The starting design was an 86-residue minibinder that lay against its target through its third and fourth helices and the loop between them. The target was a nuclear transport factor 2 family protein from Geodermatophilaceae, possibly a single domain of it. All structures and binding effects described here were computed, not measured.

Target sequence: MSSAEATDVLAVMGVLNRYAWALDTRDWEGLREVFAADLRADYGAFTVAGVDEMVERMRTSHAHVDSTQHLIGGHDVRVDGDTARTRCQVIATLRRAGRPPRTYRTGAWYADELVRTAAGWRIAVRTATGIWSEGDREVLRPPEP

Starting binder sequence: MKTAKETIEEIRRILKENGVEEGKEKAREVLKEFGKQAKFTPELVKELLDGLFDVLFEFVEYTFSPFVNFYLEFMEMVMEIEREQQ

The two are predicted to dock like this:
């Protein structure tokens, strides 16, 4: 593996980890540094077209939870010029404050295709595969209007 | 007279047969028809939302964002009907 290729691998892994930091710090606009404007994503039950929709869906699905932690790992990265294909594992832990605090956890895989842009690497295609969940699913319930 | 439980079970069948994305508009029509025969009191709304929560959890496995997003869509369907009944 060349030095230039190794640099690209690290940059691509950086994008995948930046996704987790954006969610866990509630930096919804930071997702625009992660995803391409014309993103297409498949989360099984729904699909997402464009980064605007991804930002909105992530904001609305996380807005009511007191804290989250997305641990990204198990990277499998293949760079080919200005494109990359990756897989990674994710474990997400969601919590609601309380006595005792309530916790919900999931495990999933991401399979991503990334493209090099003038502003850096971006995820252009994502497929998410849910693997397991456990804990108190009431953590997921948004408040009634 | 149809009950909330029967309405939720009809929606379960629709989502099973069509998937959540394709089935949600059929489910919306089921909820609208139910709203023509029943007043969406706070108690009935709670019963519908609890049922929808359980049903959607069955179909959206393990990736919580889609579950939360769909539940919010169904919640808005219920609340729109309630508001229209005012």
């Amino acid at each position: 593996m060349s030095s230039a290729e190794a640099t690209d691998v690290l940059a691509v892994m950086g994008v995948l980890n930046r996704y987790a930091w954006a969610l866990d710090t509630r930096d919804w606009e930071g997702l625009r540094e992660v995803f391409a404007a014309d993103l297409r994503a498949d989360y099984g039950a729904f699909t997402v077209a464009g980064v605007d929709e991804m930002v909105e869906r992530m904001r609305t699905s996380h807005a009511h939870v007191d804290s989250t932690q997305h641990l990204i790992g198990g990277h499998d990265v293949r760079v080919d010029g200005d494109t990359a294909r990756t897989r990674c594992q994710v474990i997400a832990t969601l919590r609601r404050a309380g006595r005792p605090p309530r916790t919900y956890r999931t495990g999933a895989w991401y399979a991503d295709e990334l493209v090099r842009t003038a502003a850096g690497w971006r995820i252009a295609v994502r497929t998410a595969t849910g693997i397991w969940s456990e804990g108190d699913r009431e953590v997921l319930r948004p408040p009634e209007p | 007279m149809k009950t909330a439980k029967e309405t939720i079970e009809e929606i379960r069948r629709i989502l099973k047969e069509n998937g959540v994305e394709e089935g949600k508009e059929k489910a919306r029509e089921v909820l609208k028809e139910f709203g023509k025969q029943a007043k969406f009191t706070p108690e009935l709304v709670k019963e519908l939302l609890d049922g929808l929560f359980d049903v959607l959890f069955e179909f959206v496995e393990y990736t919580f964002s889609p579950f939360v997003n769909f539940y919010l869509e169904f919640m808005e369907m219920v609340m729109e009907i309630e508001r229209e009944q005012q």

In helix 3 of the binder, Asp50 and Asp54 formed salt bridges with target Arg141 and Arg137, and Phe53 lay against both arginines. The loop residue Tyr62 covered the target strand from Gly130 to Ser133. In helix 4, Phe64 nestled among target His62, Leu94 and Leu140, while Asn69 and Glu73 engaged target Arg57. This design served as the first lead.

## Candidate 1

With Asp54Trp + Tyr62His + Pro66Tyr, predicted affinity fell sharply. In helix 3, Trp54 still touched target Arg137 but had no charge to sustain the salt bridge. His62 in the loop gained a backbone hydrogen bond to target Thr106 while losing Ser133, and Tyr66 in helix 4 exchanged target Tyr43 for Ala45. The broken ion pair was one plausible cost.

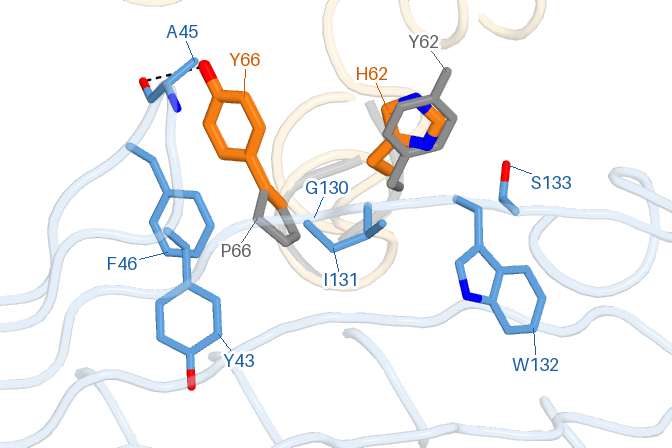
Tyr62His and Pro66Tyr near target Tyr43, Phe46 and Gly130 to Ser133, with old side chains gray, new ones orange and target residues blue. The close-ups each come from a single predicted structure, whose polar contacts are dashed; the text goes by what most predictions agree on, which may be fewer bonds.

## Candidate 2

The predicted change in binding for Phe53Leu + Tyr71Gln was a large decrease. The original rings had rested on target Arg137 and Arg141 (Phe53) and Pro142 (Tyr71). Aromatic faces suit arginine and proline, but the candidate could not be placed reliably, so their loss was only a possible explanation.

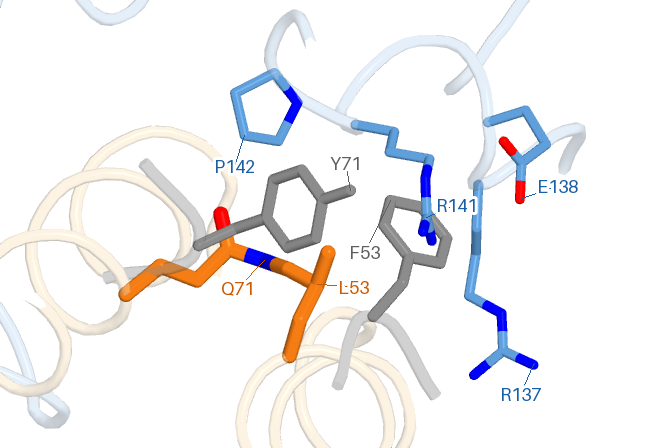
Phe53Leu and Tyr71Gln with target Arg137, Arg141 and Pro142.

## Candidate 3

Asp54Phe + Thr63Asp + Phe64Tyr was predicted to compromise affinity severely. It removed the charge paired with target Arg137, introduced one where the loop had met target Tyr43, and added a hydroxyl to the ring beside target Leu94. No dependable model of the complex emerged to distinguish these effects.

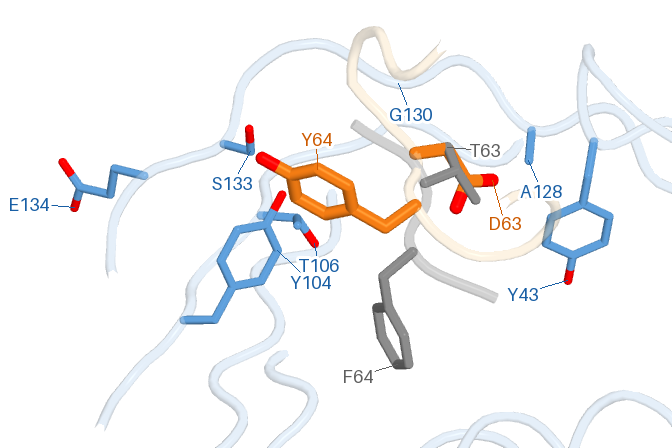
Phe64Tyr and Thr63Asp, laid onto the earlier design's pose, near target Tyr43, Tyr104 and Thr106.

## Candidate 4

When Leu49Phe + Tyr62Leu + Phe64Leu was modelled, binding fell below that of the current lead. Phe49 in helix 3 extended from target Glu144 to Pro145, while Leu62 gained the backbone bond to target Thr106 but lost Ser133. Leu64 kept the same neighbours, perhaps filling the space less well than a ring. Binder Asn69 also lost a hydrogen bond to target Arg57.

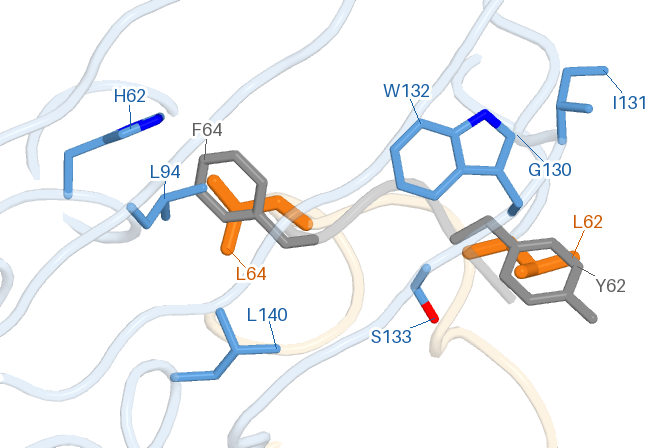
Tyr62Leu and Phe64Leu with target His62, Leu94, Leu140 and Gly130 to Ser133.

## Candidate 5

With Glu21Met + Phe53Leu, predicted affinity dropped steeply. Glu21 in helix 2 had only grazed target Ala45 and Phe46, and the new binding geometry was uncertain. Leu53 had now appeared twice with this result, suggesting that the target arginines preferred a ring, although it was never tested alone.

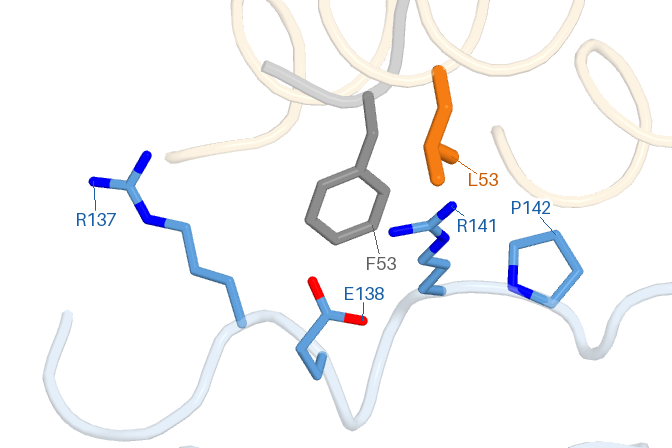
Phe53Leu beside target Arg137, Glu138 and Arg141.

## Candidate 6

For Thr63Ser + Val68Phe + Leu72Tyr, the computed change was a large decrease in binding. Ser63 removed a methyl group from the loop near target Tyr43. In helix 4, Val68 had fitted against target Ser61, His64 and Leu140, and Leu72 against Thr60 and Pro142. Larger rings may have crowded this surface, but no trustworthy arrangement was found.

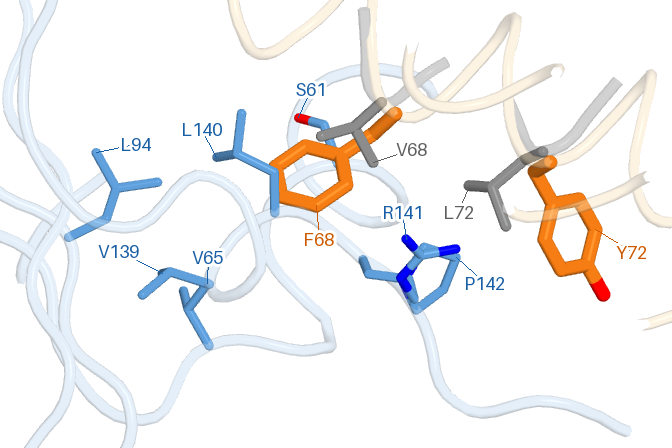
Val68Phe and Leu72Tyr near target Ser61, Leu140 and Pro142.

## Candidate 7

Tyr62Trp + Thr63Met + Phe67Leu weakened predicted affinity. Trp62 retained its strand contacts and added the backbone bond to target Thr106, and Met63 reached beyond target Tyr43 to Ala128 and Gly130. However, Leu67 in helix 4 scarcely reached target Leu140, and binder Asn69 lost a hydrogen bond to target Arg57. These losses may have outweighed the broader loop contact.

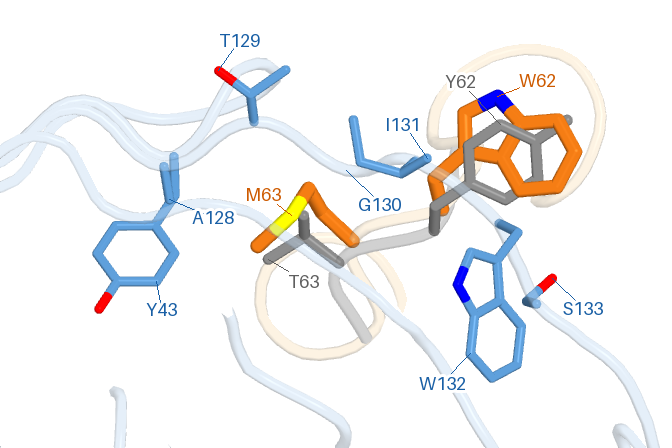
Tyr62Trp and Thr63Met with target Tyr43 and Ala128 to Ser133.

## Candidate 8

Modelled binding for Leu49Arg + Phe53Glu + Ser65Leu showed a heavy loss against the current lead. Arg49 and Glu53 might have been expected to complement target Glu144 and the two arginines, but they replaced hydrophobic contacts. Leu65 in helix 4 also lacked the hydroxyl that had bonded to target Ser61. The complex was too uncertain to establish a cause.

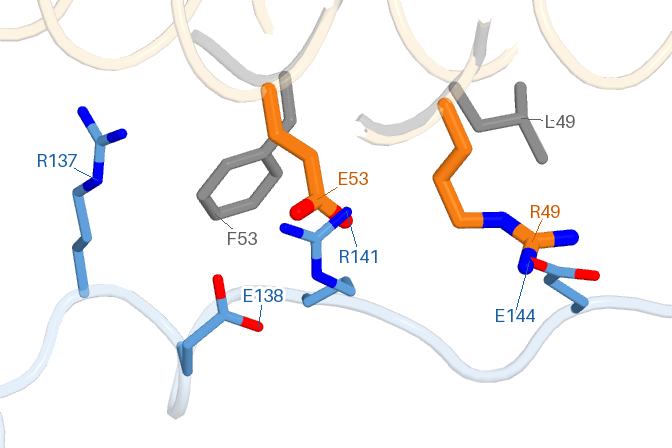
Phe53Glu and Leu49Arg, laid onto the earlier design's pose, near target Arg137, Arg141 and Glu144.

## Candidate 9

With Tyr62Asn, predicted affinity rose. Where tyrosine had simply covered the target strand, asparagine hydrogen-bonded to the side chain and backbone of Ser133 while still touching Gly130 to Trp132. It also made the backbone bond to target Thr106, as histidine, leucine and tryptophan had, so the Ser133 bonds were the likelier advantage. This candidate became the current lead.

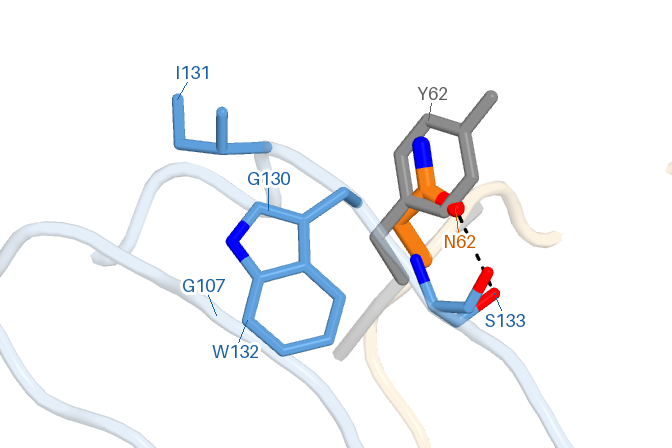
Tyr62Asn against target Gly130, Ile131, Trp132 and Ser133.

## Candidate 10

The predicted change for Phe64Tyr + Phe70Gln was a decrease in binding. Tyr64 preserved its packing and hydrogen-bonded to target His62 and His70. Gln70, also in helix 4, traded contact with target Phe46 for a hydrogen bond to the Ala45 backbone. Elsewhere, binder Phe57 left target Leu140 and binder Asn69 lost a bond to target Arg57, possibly offsetting these additions.

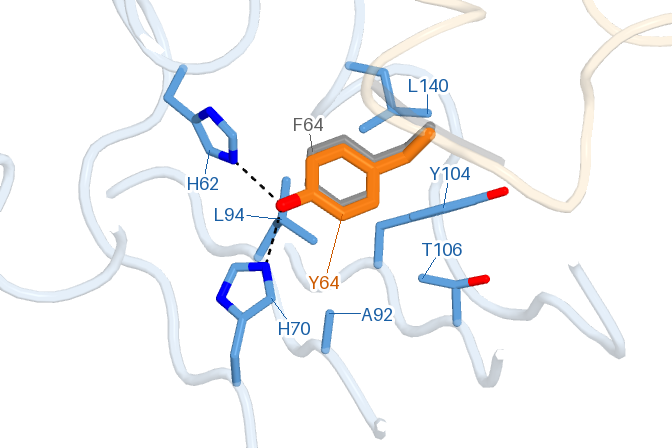
Phe64Tyr among target His62, His70, Leu94 and Thr106.

## Candidate 11

Glu61Gln + Phe64Tyr + Phe70Gln was predicted to lower affinity. Binder position 61, in the loop, made no lasting target contact before or after. Tyr64 again bonded to both target histidines, while Gln70 touched target Phe46 without bonding to Ala45. Peripheral contacts slipped, including binder Val68 with target His64, but no clear cause stood out.

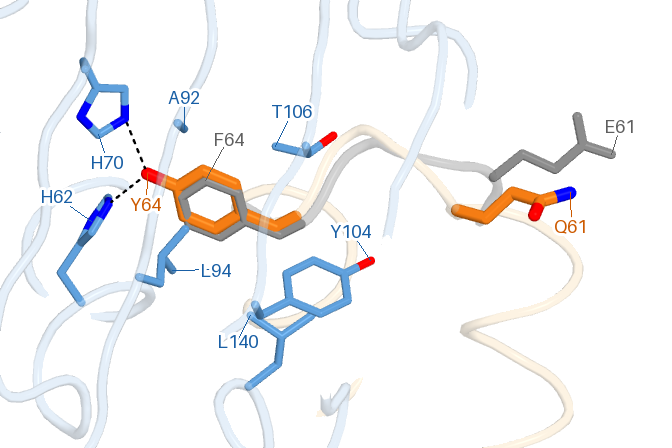
Phe64Tyr and Glu61Gln, with target His62, His70, Leu94 and Leu140.

## Candidate 12

For Met75Tyr + Met79Val, computed binding was weaker than that of the current lead. Both methionines in helix 4 had touched Pro145 at the target's C terminus. Tyr75 kept that contact and added Glu144, but the shorter Val79 no longer reached the target. Binder Leu72 also lost target Thr60, suggesting a poorer fit along the helix.

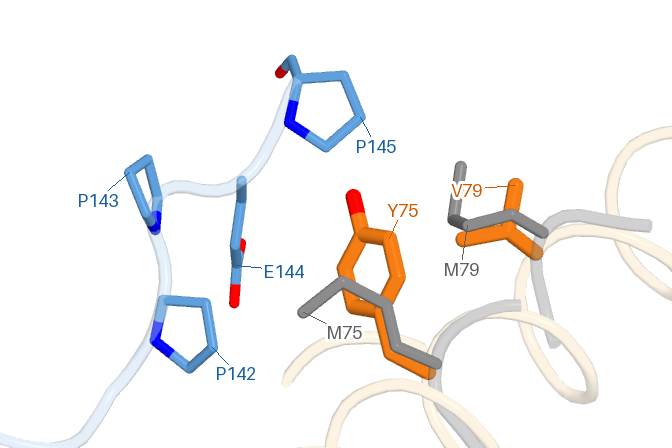
Met75Tyr and Met79Val beside target Pro142 to Pro145.

## Candidate 13

With Leu49Phe + Phe57Asp + Asn69Asp, predicted affinity went far down. Phe49 again reached target Pro145. Asp57 in helix 3 formed a salt bridge with target Arg137 but gave up Tyr104 and Leu140, and Asp69 formed one with target Arg57. Meanwhile, binder Asp54 and Glu73 lost their bridges to those same arginines. The new acids apparently displaced existing partners, at a cost in packing.

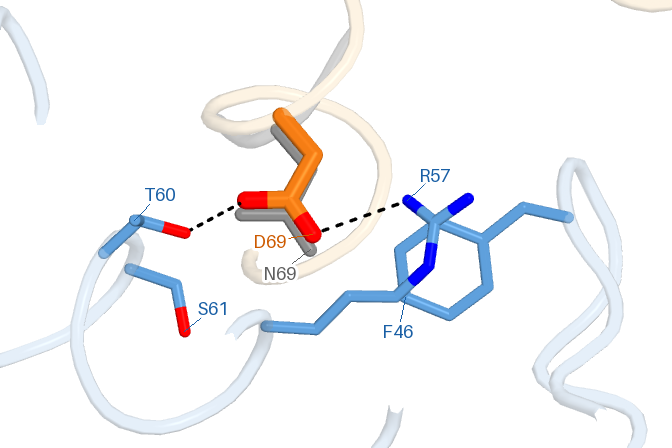
Asn69Asp with target Phe46, Arg57, Thr60 and Ser61.

## Candidate 14

The computed effect of Glu61Gln + Phe64Tyr was a large decrease in binding. Gln61 remained without a partner, while Tyr64 left its pocket and merely brushed target Asn17, indicating a different pose. Binder Asn62 lost its backbone bond to target Thr106. Since Tyr64 had fitted the pocket in candidates 10 and 11, local chemistry did not explain the move.

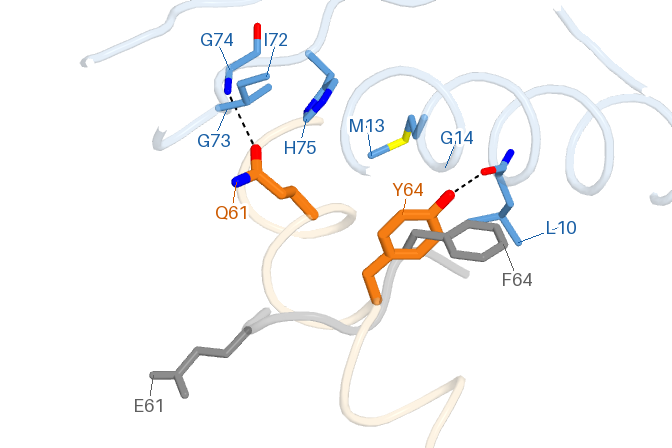
Phe64Tyr and Glu61Gln, with the old binder laid onto the new pose, near target Leu10, Met13 and Ile72.

## Candidate 15

Phe64Tyr + Ser65Val + Pro66Ala boosted predicted affinity. Tyr64 occupied the pocket and bonded to target His62 and His70. Val65 exchanged a hydrogen bond to target Ser61 for hydrophobic contact with Tyr43 and Met58. Ala66 kept target Phe46 but released Tyr43, whose backbone now bonded to binder Thr63. Given the earlier results with Tyr64, its new neighbours probably mattered, though none was isolated. All three replacements entered the current lead.

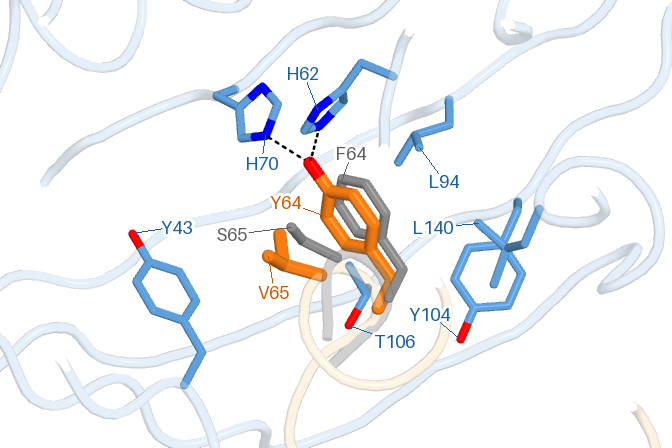
Phe64Tyr and Ser65Val with target Tyr43, His62, His70 and Leu94.

## Candidate 16

When Asp54Gln + Met75Val was modelled, the result was a loss of binding relative to the current lead. Neutral Gln54 only skimmed target Arg137, and the salt bridge disappeared. Val75 held target Pro145 but not Glu144. Every replacement of Asp54 had accompanied a predicted loss, consistent with a need for its charge.

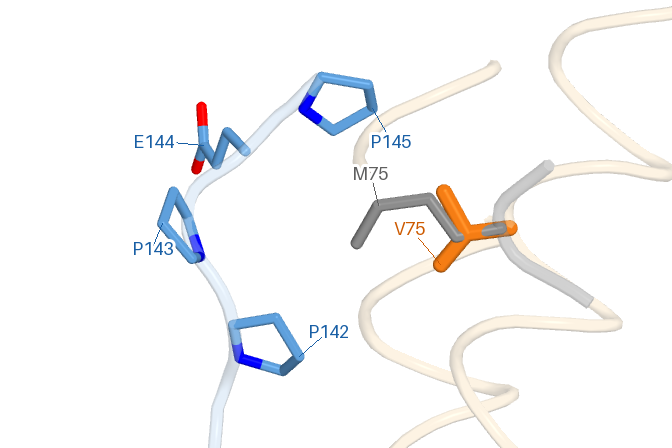
Met75Val beside target Pro142 to Pro145.

## Candidate 17

With Leu49Val + Val65Ile + Leu72Gly, predicted affinity declined. Ile65 added contact with target His62, but Val49 hardly reached target Glu144, and Gly72 gave up target Thr60 and Pro142. Glycine also tends to destabilize helices, making it a reasonable suspect.

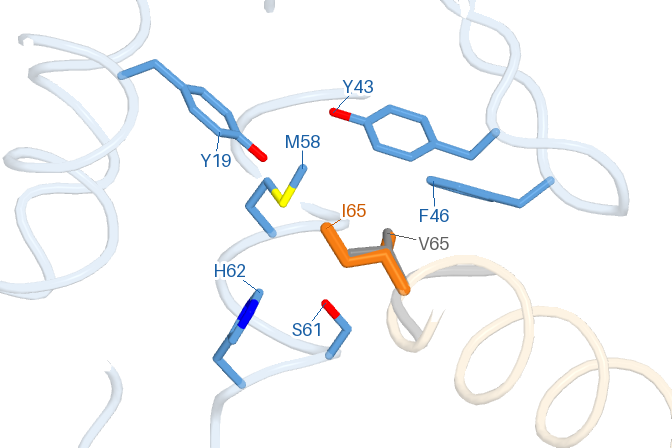
Val65Ile among target Tyr43, Phe46, Met58 and His62.

## Candidate 18

The predicted change in binding for Tyr64Trp was a decrease. Tryptophan kept the pocket contacts and added target Ser61, but lost the hydrogen bonds to target His62 and His70. Binder Val68 also lost target Leu140. This single replacement suggested that, in the current lead, a well-placed hydroxyl was worth more than a larger ring.

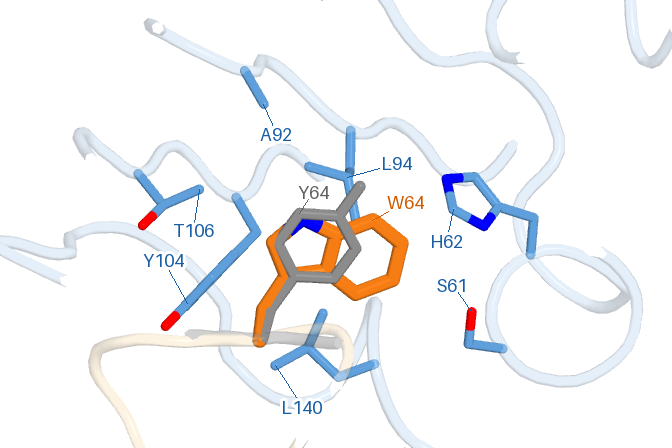
Tyr64Trp among target Ser61, His62, Leu94 and Leu140.

## Candidate 19

Phe70Gln + Glu73Asp was predicted to improve affinity. Gln70 kept contact with target Phe46 and replaced packing on Ala45 with a hydrogen bond to its backbone. The shorter Asp73 preserved the salt bridge with target Arg57, and binder Val20 and Glu21 settled against target Ala45. Gln70 had accompanied losses earlier, so any benefit may have depended on Asp73 or the remodelled start of helix 4. Both replacements were retained.

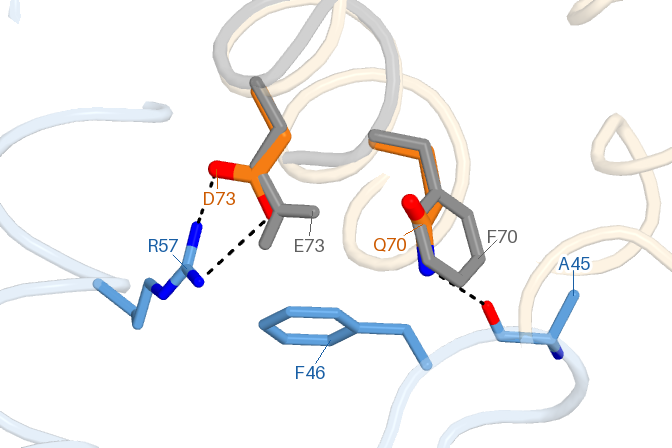
Phe70Gln and Glu73Asp with target Ala45, Phe46 and Arg57.

## What the predictions favored

Candidate 19 was the best design overall, with a confidently modelled interface and far better predicted binding than the start. It carried Tyr62Asn + Phe64Tyr + Ser65Val + Pro66Ala + Phe70Gln + Glu73Asp.

Final binder sequence: MKTAKETIEEIRRILKENGVEEGKEKAREVLKEFGKQAKFTPELVKELLDGLFDVLFEFVENTYVAFVNQYLDFMEMVMEIEREQQ

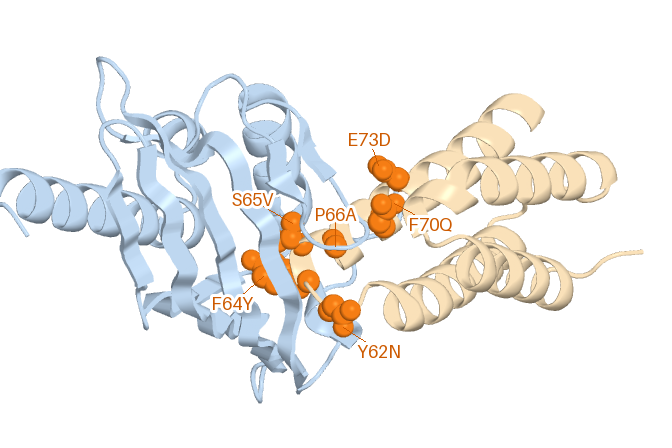
The final complex, with the target pale blue, the binder pale orange and side chains that differ from the start as orange spheres.

At the centre of the interface, the predictions favored tyrosine at binder position 64, packed against target Leu94, Thr106 and Leu140 and bonded to His62 and His70. It gained only alongside Val65 and Ala66, compact hydrophobic residues facing target Tyr43 and Phe46. Small, polar asparagine was preferred at binder position 62, although its bonds to target Ser133 were absent from the final model. Amides at binder positions 69 and 70 supplied hydrogen bonds to target Ser61 and Ala45.

Around this centre, the favored pattern was an acid for each target arginine: binder Asp50 for Arg141, Asp54 for Arg137 and Asp73 for Arg57. Aromatic rings at binder positions 53, 57, 67 and 71 covered target Arg137 and Leu140 to Pro142. Aliphatic side chains at 49, 68, 72, 75 and 79 completed the packing, mostly along the target's C-terminal tail.

The predictions argued against tryptophan at binder position 64. Less certainly, because these replacements came in groups, they also disfavored removing the charge at 54 or the ring at 53, adding acids that compete for already paired arginines, placing rings at 68 and 72, and shortening the side chains that reach the tail.